Engineer: The target is a bacterial MoaD/ThiS family protein. The site combines exposed hydrophobic side chains on and around its strands with charged groups nearby, so a nanobody has to cover a greasy surface while accommodating those charges.

The target sequence: METIMTRILYFGRVGERLGPDGRLELPVGGLAVREIRRRLAARDEVAADALLRPDVRASVDLVVVGEDALARPDQEIAFFSLFSGG

The starting nanobody: QVQLQESGGGLVQAGGSLRLSCAVSGSLSNIYLMDWYRQAPGKQRELVASLPKDGPANYADSVKGRFTITRDNAKNTVYLQMNSLKPEDTAVYYCHAFALVYVGEERLAYYWGQGTQVTVSS

Predicted complex (target, then binder):
Amino acid sequence: METIMTRILYFGRVGERLGPDGRLELPVGGLAVREIRRRLAARDEVAADALLRPDVRASVDLVVVGEDALARPDQEIAFFSLFSGG
Amino acid sequence: QVQLQESGGGLVQAGGSLRLSCAVSGSLSNIYLMDWYRQAPGKQRELVASLPKDGPANYADSVKGRFTITRDNAKNTVYLQMNSLKPEDTAVYYCHAFALVYVGEERLAYYWGQGTQVTVSS
Repeated sequence: METIMTRILYFGRVGERLGPDGRLELPVGGLAVREIRRRLAARDEVAADALLRPDVRASVDLVVVGEDALARPDQEIAFFSLFSGG
Repeated sequence: QVQLQESGGGLVQAGGSLRLSCAVSGSLSNIYLMDWYRQAPGKQRELVASLPKDGPANYADSVKGRFTITRDNAKNTVYLQMNSLKPEDTAVYYCHAFALVYVGEERLAYYWGQGTQVTVSS
């Protein structure tokens, strides 16, 4: 399976914890958002705390999407949180 | 369409103060996160201050207690008050906005200003 090192953008509280982006090898055909989140979160406990909170949402090519959406390496992929509570 | 324009940069002596402004054209109500970033020569752009629509501001450790981000919705303007300035605060400062918009679906929009130079002399 061919993979591409893919930049994943972080905004809001995710970015405050993890910096402006993370890197992940994605298959050329893409992965579901939930799997991308899981792999980034598995790196360490700081990443898990930042990404697995219920208020952390995702976008693909600027469209806010759910956990089952497919994201490919040639698309813009972001995780973000806009709220402290909610 | 949102556009951001920074102003208020300049040359200031160490220990001094400066207030940056970020004028927002367009509706401020759709903006959920306003940030200030800075970039010194030869360094990566770094987050300085972040102001969520509904939460407390957050600051980089290097500026906590010295910098304050605020928003004036009546003037469509976000400010960065910078006190006790140090030479290491020298950088181009960028305003950044993060918005949610609805055009048949929920979408992100990011906006960057062109930057304003801050130079702190010893």

Analyst: Every structure and binding outcome here is a prediction, with no measured affinity behind it. Residues are numbered sequentially along each chain, not by an antibody scheme. The binder's CDR3 lies across target F11, L62, F80 and L82, while its CDR2 meets the helical E16.

Engineer: Take P56G, in the binder's CDR2, where proline only grazes target S84. Does it improve binding over the parent sequence?

Analyst: No, predicted binding is on a par. Glycine makes no lasting contact, and the proline apparently contributes little. The parent sequence stands.

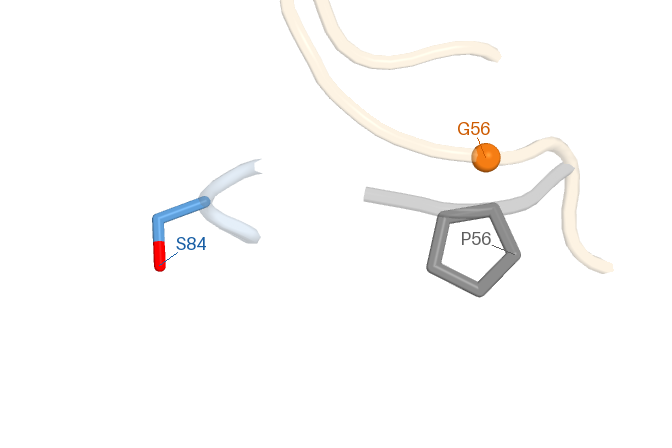
P56G beside target S84, with the old side chain gray, the new one orange and target residues blue. Dashes in these pictures mark polar contacts in a single prediction; the discussion ignores those that don't recur across predictions.

Engineer: In CDR3, Y110 rests against target F11, L62 and E76 and hydrogen-bonds to E76. Up, down or flat after Y110V?

Analyst: Down, in the prediction. Valine reaches only F11, and binder L108 picks up F11 while losing V64. A short side chain without a hydroxyl probably cannot replace a ring that spans both hydrophobic and polar partners.

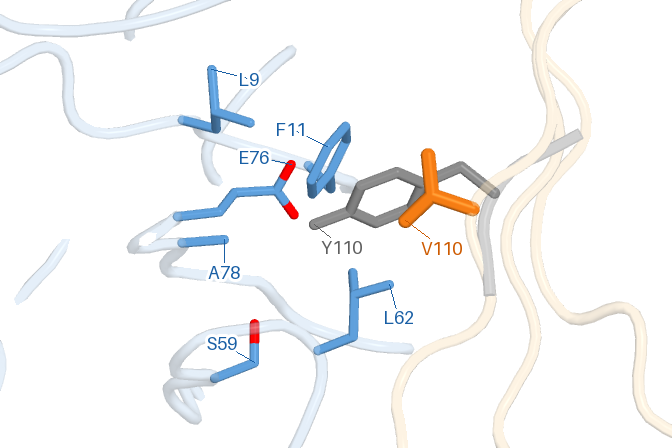
Y110V with target F11, L62 and E76.

Engineer: Binder S50 hydrogen-bonds to target E16, E105 lies against V63, and Y110 has the contacts just described. What is the impact of S50D, E105P and Y110H together?

Analyst: Most likely very negative, and no reliable complex is predicted. Aspartate may repel E16, proline may constrain CDR3, and histidine is shorter than tyrosine, but this variant cannot separate those effects.

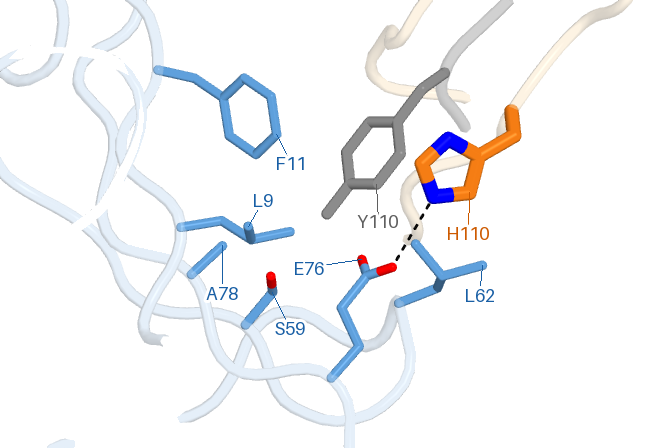
Y110H with target F11, L62 and E76.

Engineer: Would S50D alone, replacing that CDR2 hydroxyl bonded to E16, outcompete the parent sequence?

Analyst: No, it is predicted to lose badly, with no dependable placement on the target. A hydrogen-bond donor becomes a carboxylate facing another carboxylate, which is the likely problem. That could account for the previous result, leaving E105P and Y110H unjudged.

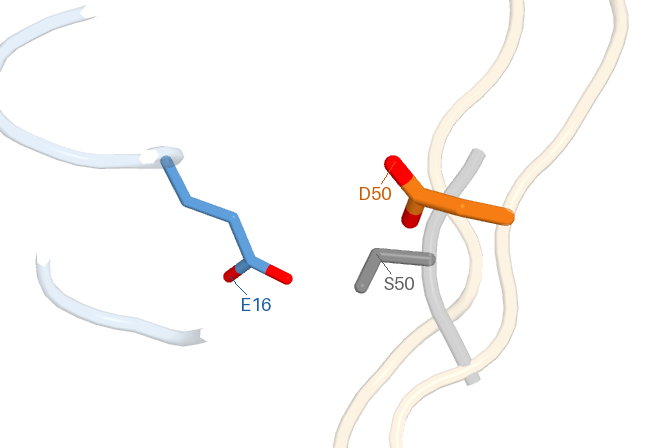
S50D beside target E16.

Engineer: L108 in CDR3 nestles among target S59, L62, V64 and F80, with a backbone hydrogen bond to L62. Would you keep or drop L108N?

Analyst: Drop it; predicted binding suffers greatly, and the docking becomes uncertain. Asparagine is close to leucine in size, but burying its amide among mostly hydrophobic neighbors probably costs hydration with little in return.

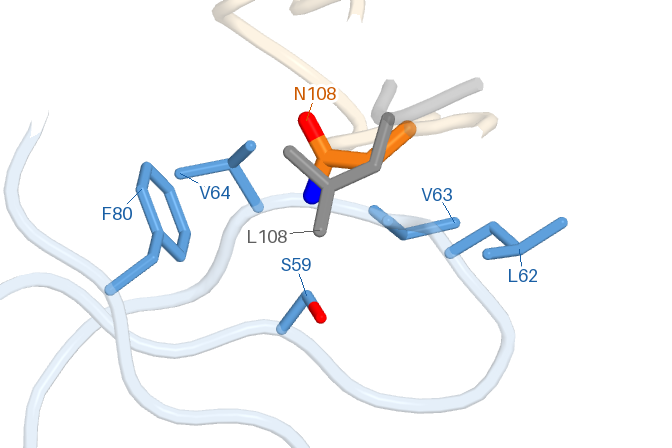
L108N laid onto the parent's pose, with target S59, L62, V64 and F80.

Engineer: P52 in CDR2 has no consistent contact with the target. Will the target be bound less tightly after P52I?

Analyst: No, about equally tightly in the model. Isoleucine does reach target L82, but binder Y32, F98 and L100 already touch that residue, so more cover may add little. Proline stays.

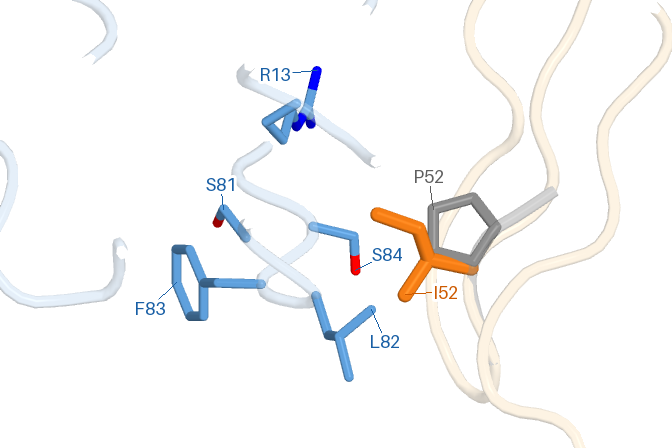
P52I with target L82, F83 and S84.

Engineer: Does P52R, at that same unengaged position, improve binding?

Analyst: Yes, predicted binding improves. Arginine forms a salt bridge with target E16 and both hydrogen-bonds to and leans on S84. Its reach and positive charge plausibly outweigh the contact that binder L108 loses with V64. This variant becomes the parent sequence.

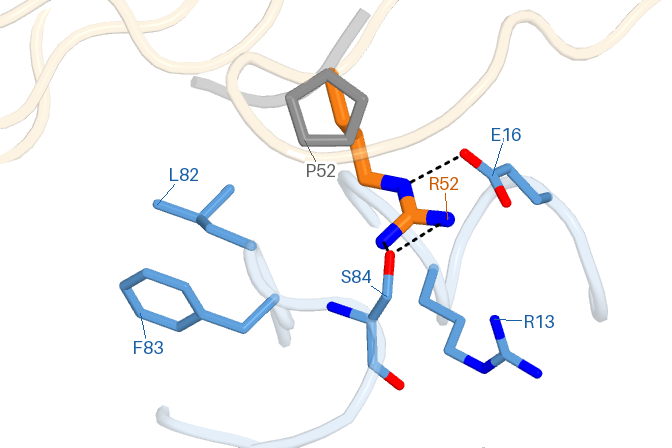
P52R with target R13, E16 and S84.

Engineer: Nearby in CDR2, D54 just brushes target L82, F83 and S84. Up, down or flat after D54V?

Analyst: Sharply down, as computed, with no trustworthy binding geometry. Such faint contacts do not explain it. Aspartate may support the loop's shape in this sequence, but that is conjecture.

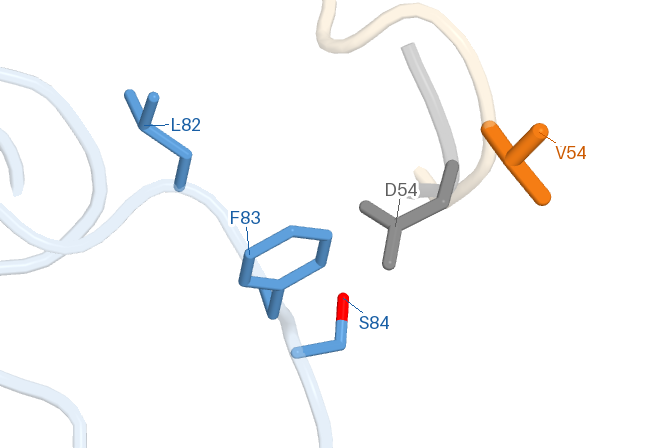
D54V laid onto the parent's pose, with target L82, F83 and S84.

Engineer: What is the impact of D54N, N58Y and Y110N? D54 skims that same stretch, N58 in CDR2 lies against target E16, and Y110 contacts F11, L62 and E76.

Analyst: Strongly negative, by prediction, and the complex is no longer well defined. Losing the ring at 110 is a reasonable suspect given Y110V, but either CDR2 substitution could contribute.

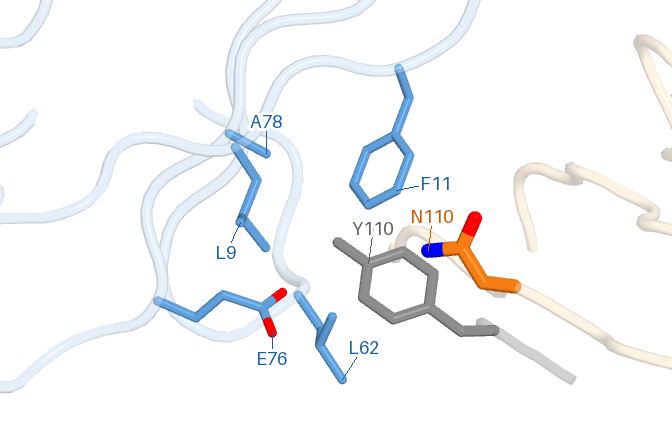
Y110N with target F11, L62 and E76.

Engineer: Binder R52 pairs with target E16 and bonds to S84. Would R52E outcompete the parent sequence?

Analyst: No, the model expects it to lose. Glutamate finds its own salt bridge, with target R13, and touches F83, but gives up E16 and S84. One salt bridge is evidently not worth another, perhaps because this one leaves a negative charge near E16.

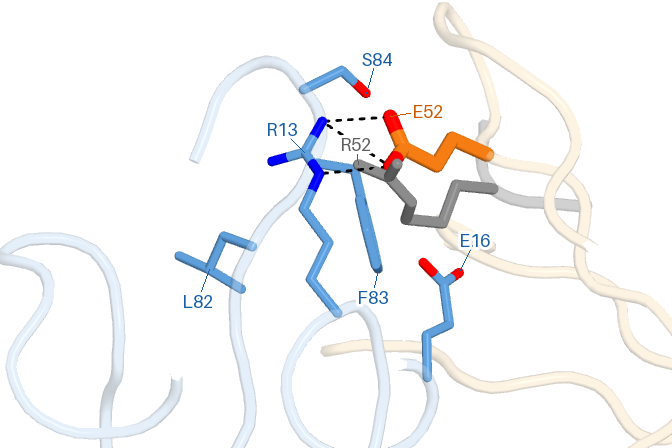
R52E with target R13, E16 and F83.

Engineer: Binder G55 and P56 hardly reach target S84, while L100 in CDR3 sits on F80 and L82. Keep or drop the combination of G55S, P56A and L100K?

Analyst: Drop it; predicted binding falls steeply, and no convincing arrangement emerges. Lysine brings charge to a hydrophobic contact, and replacing glycine may strain CDR2. Neither effect is isolated here.

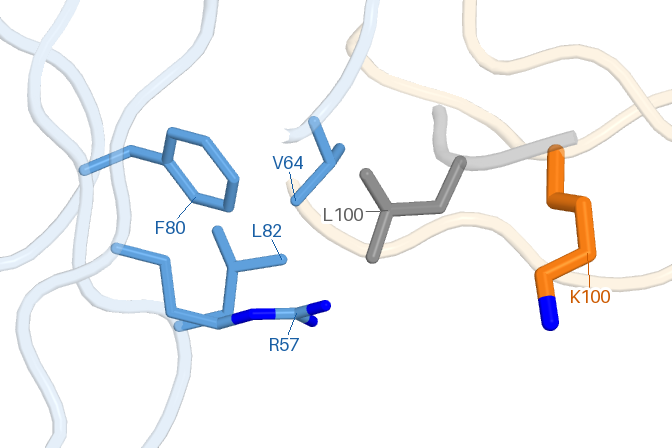
L100K laid onto the parent's pose, with target F80 and L82.

Engineer: Back to the tyrosine that covers target F11 and L62 and bonds to E76. Is the target bound less tightly after Y110D?

Analyst: Yes, far less tightly in the prediction, which yields no secure pose. Aspartate removes the aromatic surface and would bring negative charge toward E76, both plausible penalties.

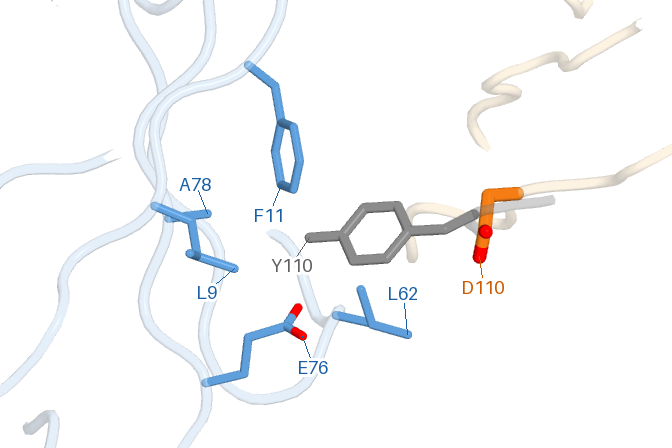
Y110D with target F11, L62 and E76.

Engineer: L33 in CDR1 touches target F11, G12 and L82, P56 grazes S84, and L100 covers F80 and L82. Do L33I, P56K and L100N improve binding?

Analyst: No, predicted binding declines severely, without a credible complex. Two hydrophobic contacts are altered at once, one in shape and one in polarity, and the blame cannot be divided among the three substitutions.

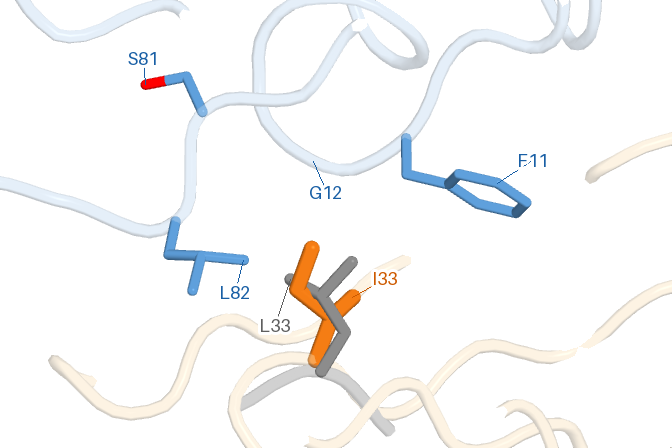
L33I with target F11, G12 and L82.

Engineer: Now L100E by itself, replacing the leucine on target F80 and L82. Up, down or flat?

Analyst: Far down, with the model unable to place the binder reliably. A carboxylate is probably too costly to dehydrate against those side chains. This single substitution also makes position 100 a stronger suspect in the L100K and L100N combinations.

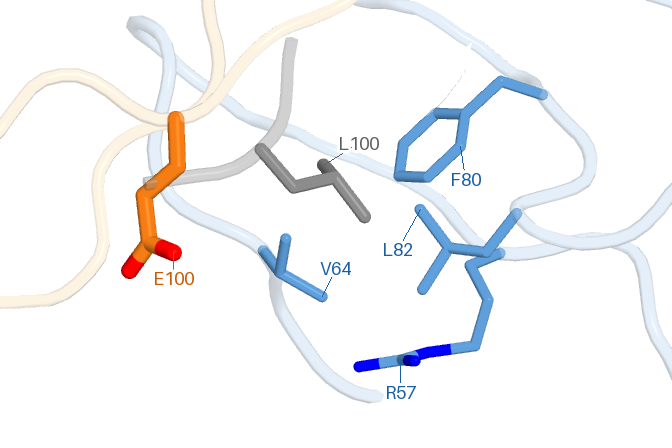
L100E with target R57, F80 and L82.

Engineer: What is the impact of P56T, L100R and Y110W? They replace the binder's light touch on S84, its leucine on F80 and L82, and its tyrosine on F11, L62 and E76.

Analyst: Heavily negative, most likely, with no clear predicted docking. Arginine again puts charge at 100, while tryptophan is bulkier than tyrosine and lacks its hydroxyl. Whether tryptophan alone would fit remains open.

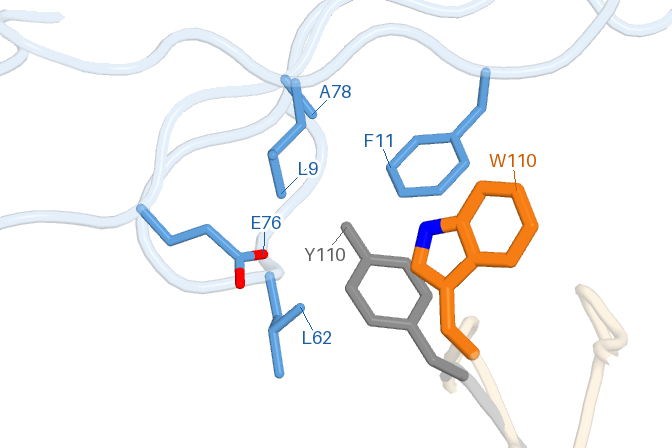
Y110W laid onto the parent's pose, with target F11, L62 and E76.

Engineer: Binder N58 rests against target E16. Would N58K outcompete the parent sequence?

Analyst: No, it is expected to lose. Lysine still touches E16 but forms no salt bridge, so the contacts offer little explanation. With binder R52 already paired to that glutamate, a second positive charge may have no useful place.

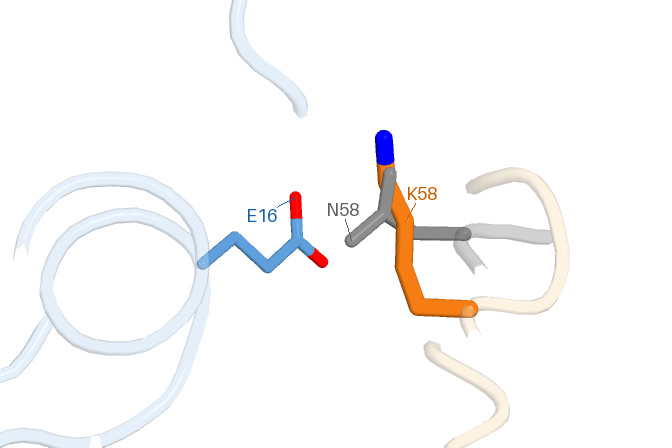
N58K beside target E16.

Engineer: Would you keep or drop D54W, where the aspartate skims target L82, F83 and S84?

Analyst: Drop it; computed binding suffers badly, and the binder's position is unresolved. Hydrophobic neighbors do not guarantee room for a large ring. As with valine, the loop's shape may be involved, but the contacts cannot tell us.

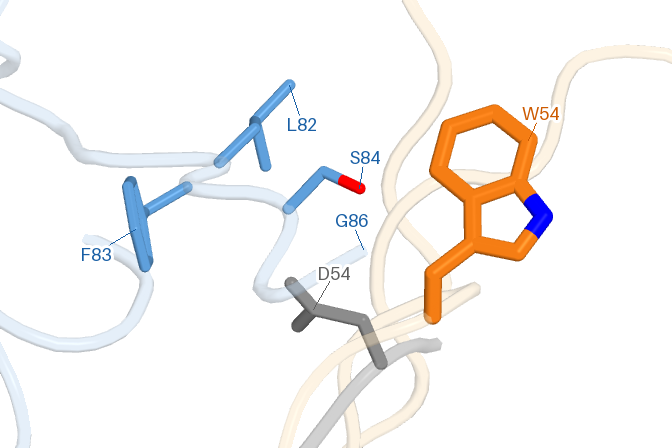
D54W with target L82, F83 and S84.

Engineer: Y110M puts a flexible hydrophobic chain in place of the ring on target F11, L62 and E76. Is the target bound less tightly?

Analyst: Yes, much less tightly, as modelled. Like valine, methionine keeps only F11. Hydrophobicity alone seems insufficient, which points to tyrosine's flat ring and its bond to E76. The contacts do not show why the penalty exceeds valine's.

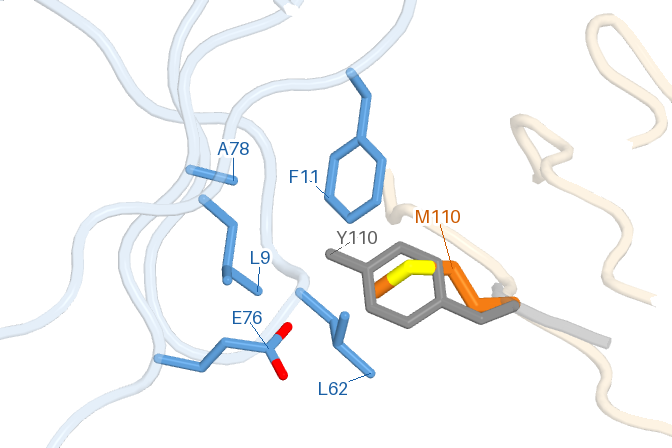
Y110M with target F11, L62 and E76.

Engineer: Consider R52P, D54V and L108I. R52 engages target E16 and S84, D54 brushes L82 through S84, and L108 contacts S59, L62 and F80, with its backbone bond to L62. Does binding improve?

Analyst: Yes, predicted binding improves greatly, and this becomes the parent sequence. P52 now lies against F83, V54 just grazes F83, and I108 retains leucine's contacts, including the backbone bond. Binder L47 gains contact with E16, and Y110 trades L62 for L9.

The contacts do not readily explain so large a gain. D54V was very harmful beside R52, so its effect may depend on its neighbors, or L108I may compensate. Since isoleucine is never tested alone, the credit belongs to the combination.

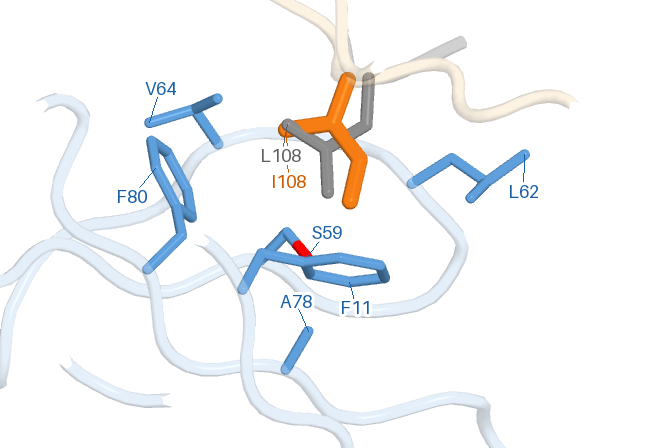
L108I with target S59, L62 and F80.

Engineer: Which design is best overall?

Analyst: That last one, which has a confidently modelled interface and is predicted to bind far better than the start. With proline restored at 52, it differs from the start only by D54V and L108I.

The final sequence: QVQLQESGGGLVQAGGSLRLSCAVSGSLSNIYLMDWYRQAPGKQRELVASLPKVGPANYADSVKGRFTITRDNAKNTVYLQMNSLKPEDTAVYYCHAFALVYVGEERIAYYWGQGTQVTVSS

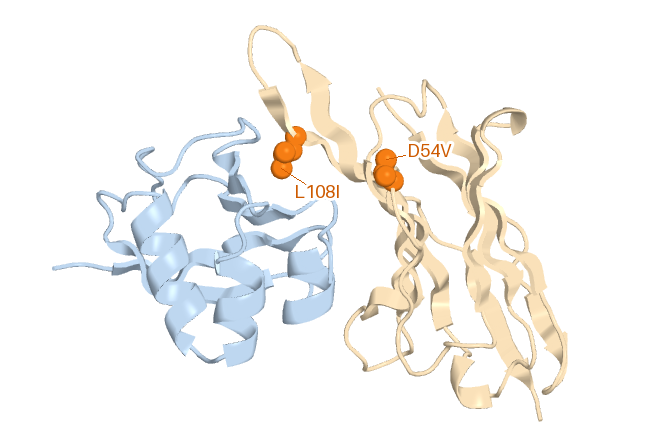
The final complex, with the target pale blue, the binder pale orange and side chains that differ from the start as orange spheres.

Engineer: What does this target want from a binder?

Analyst: The predictions favor a hydrophobic CDR3 face: L100 on target F80 and L82, leucine or isoleucine at 108 against L62 and F80, and tyrosine at 110 covering F11 and bonding to E76. The model also has binder H96 and F98 on F11, Y32 and L33 on L82, and E106 pairing with R57 and the V64 backbone, though none of these is tested individually.

Beside target E16, the predictions favor a small hydrogen-bond donor at 50, and asparagine over lysine at 58. They disfavor acids at 50, 52, 100 and 110, a polar amide at 108, and aliphatic replacements for Y110. Positions 52 and 54 are best judged together: arginine at 52 helps alongside D54, but the strongest predicted binding comes from P52 and V54 in the company of I108.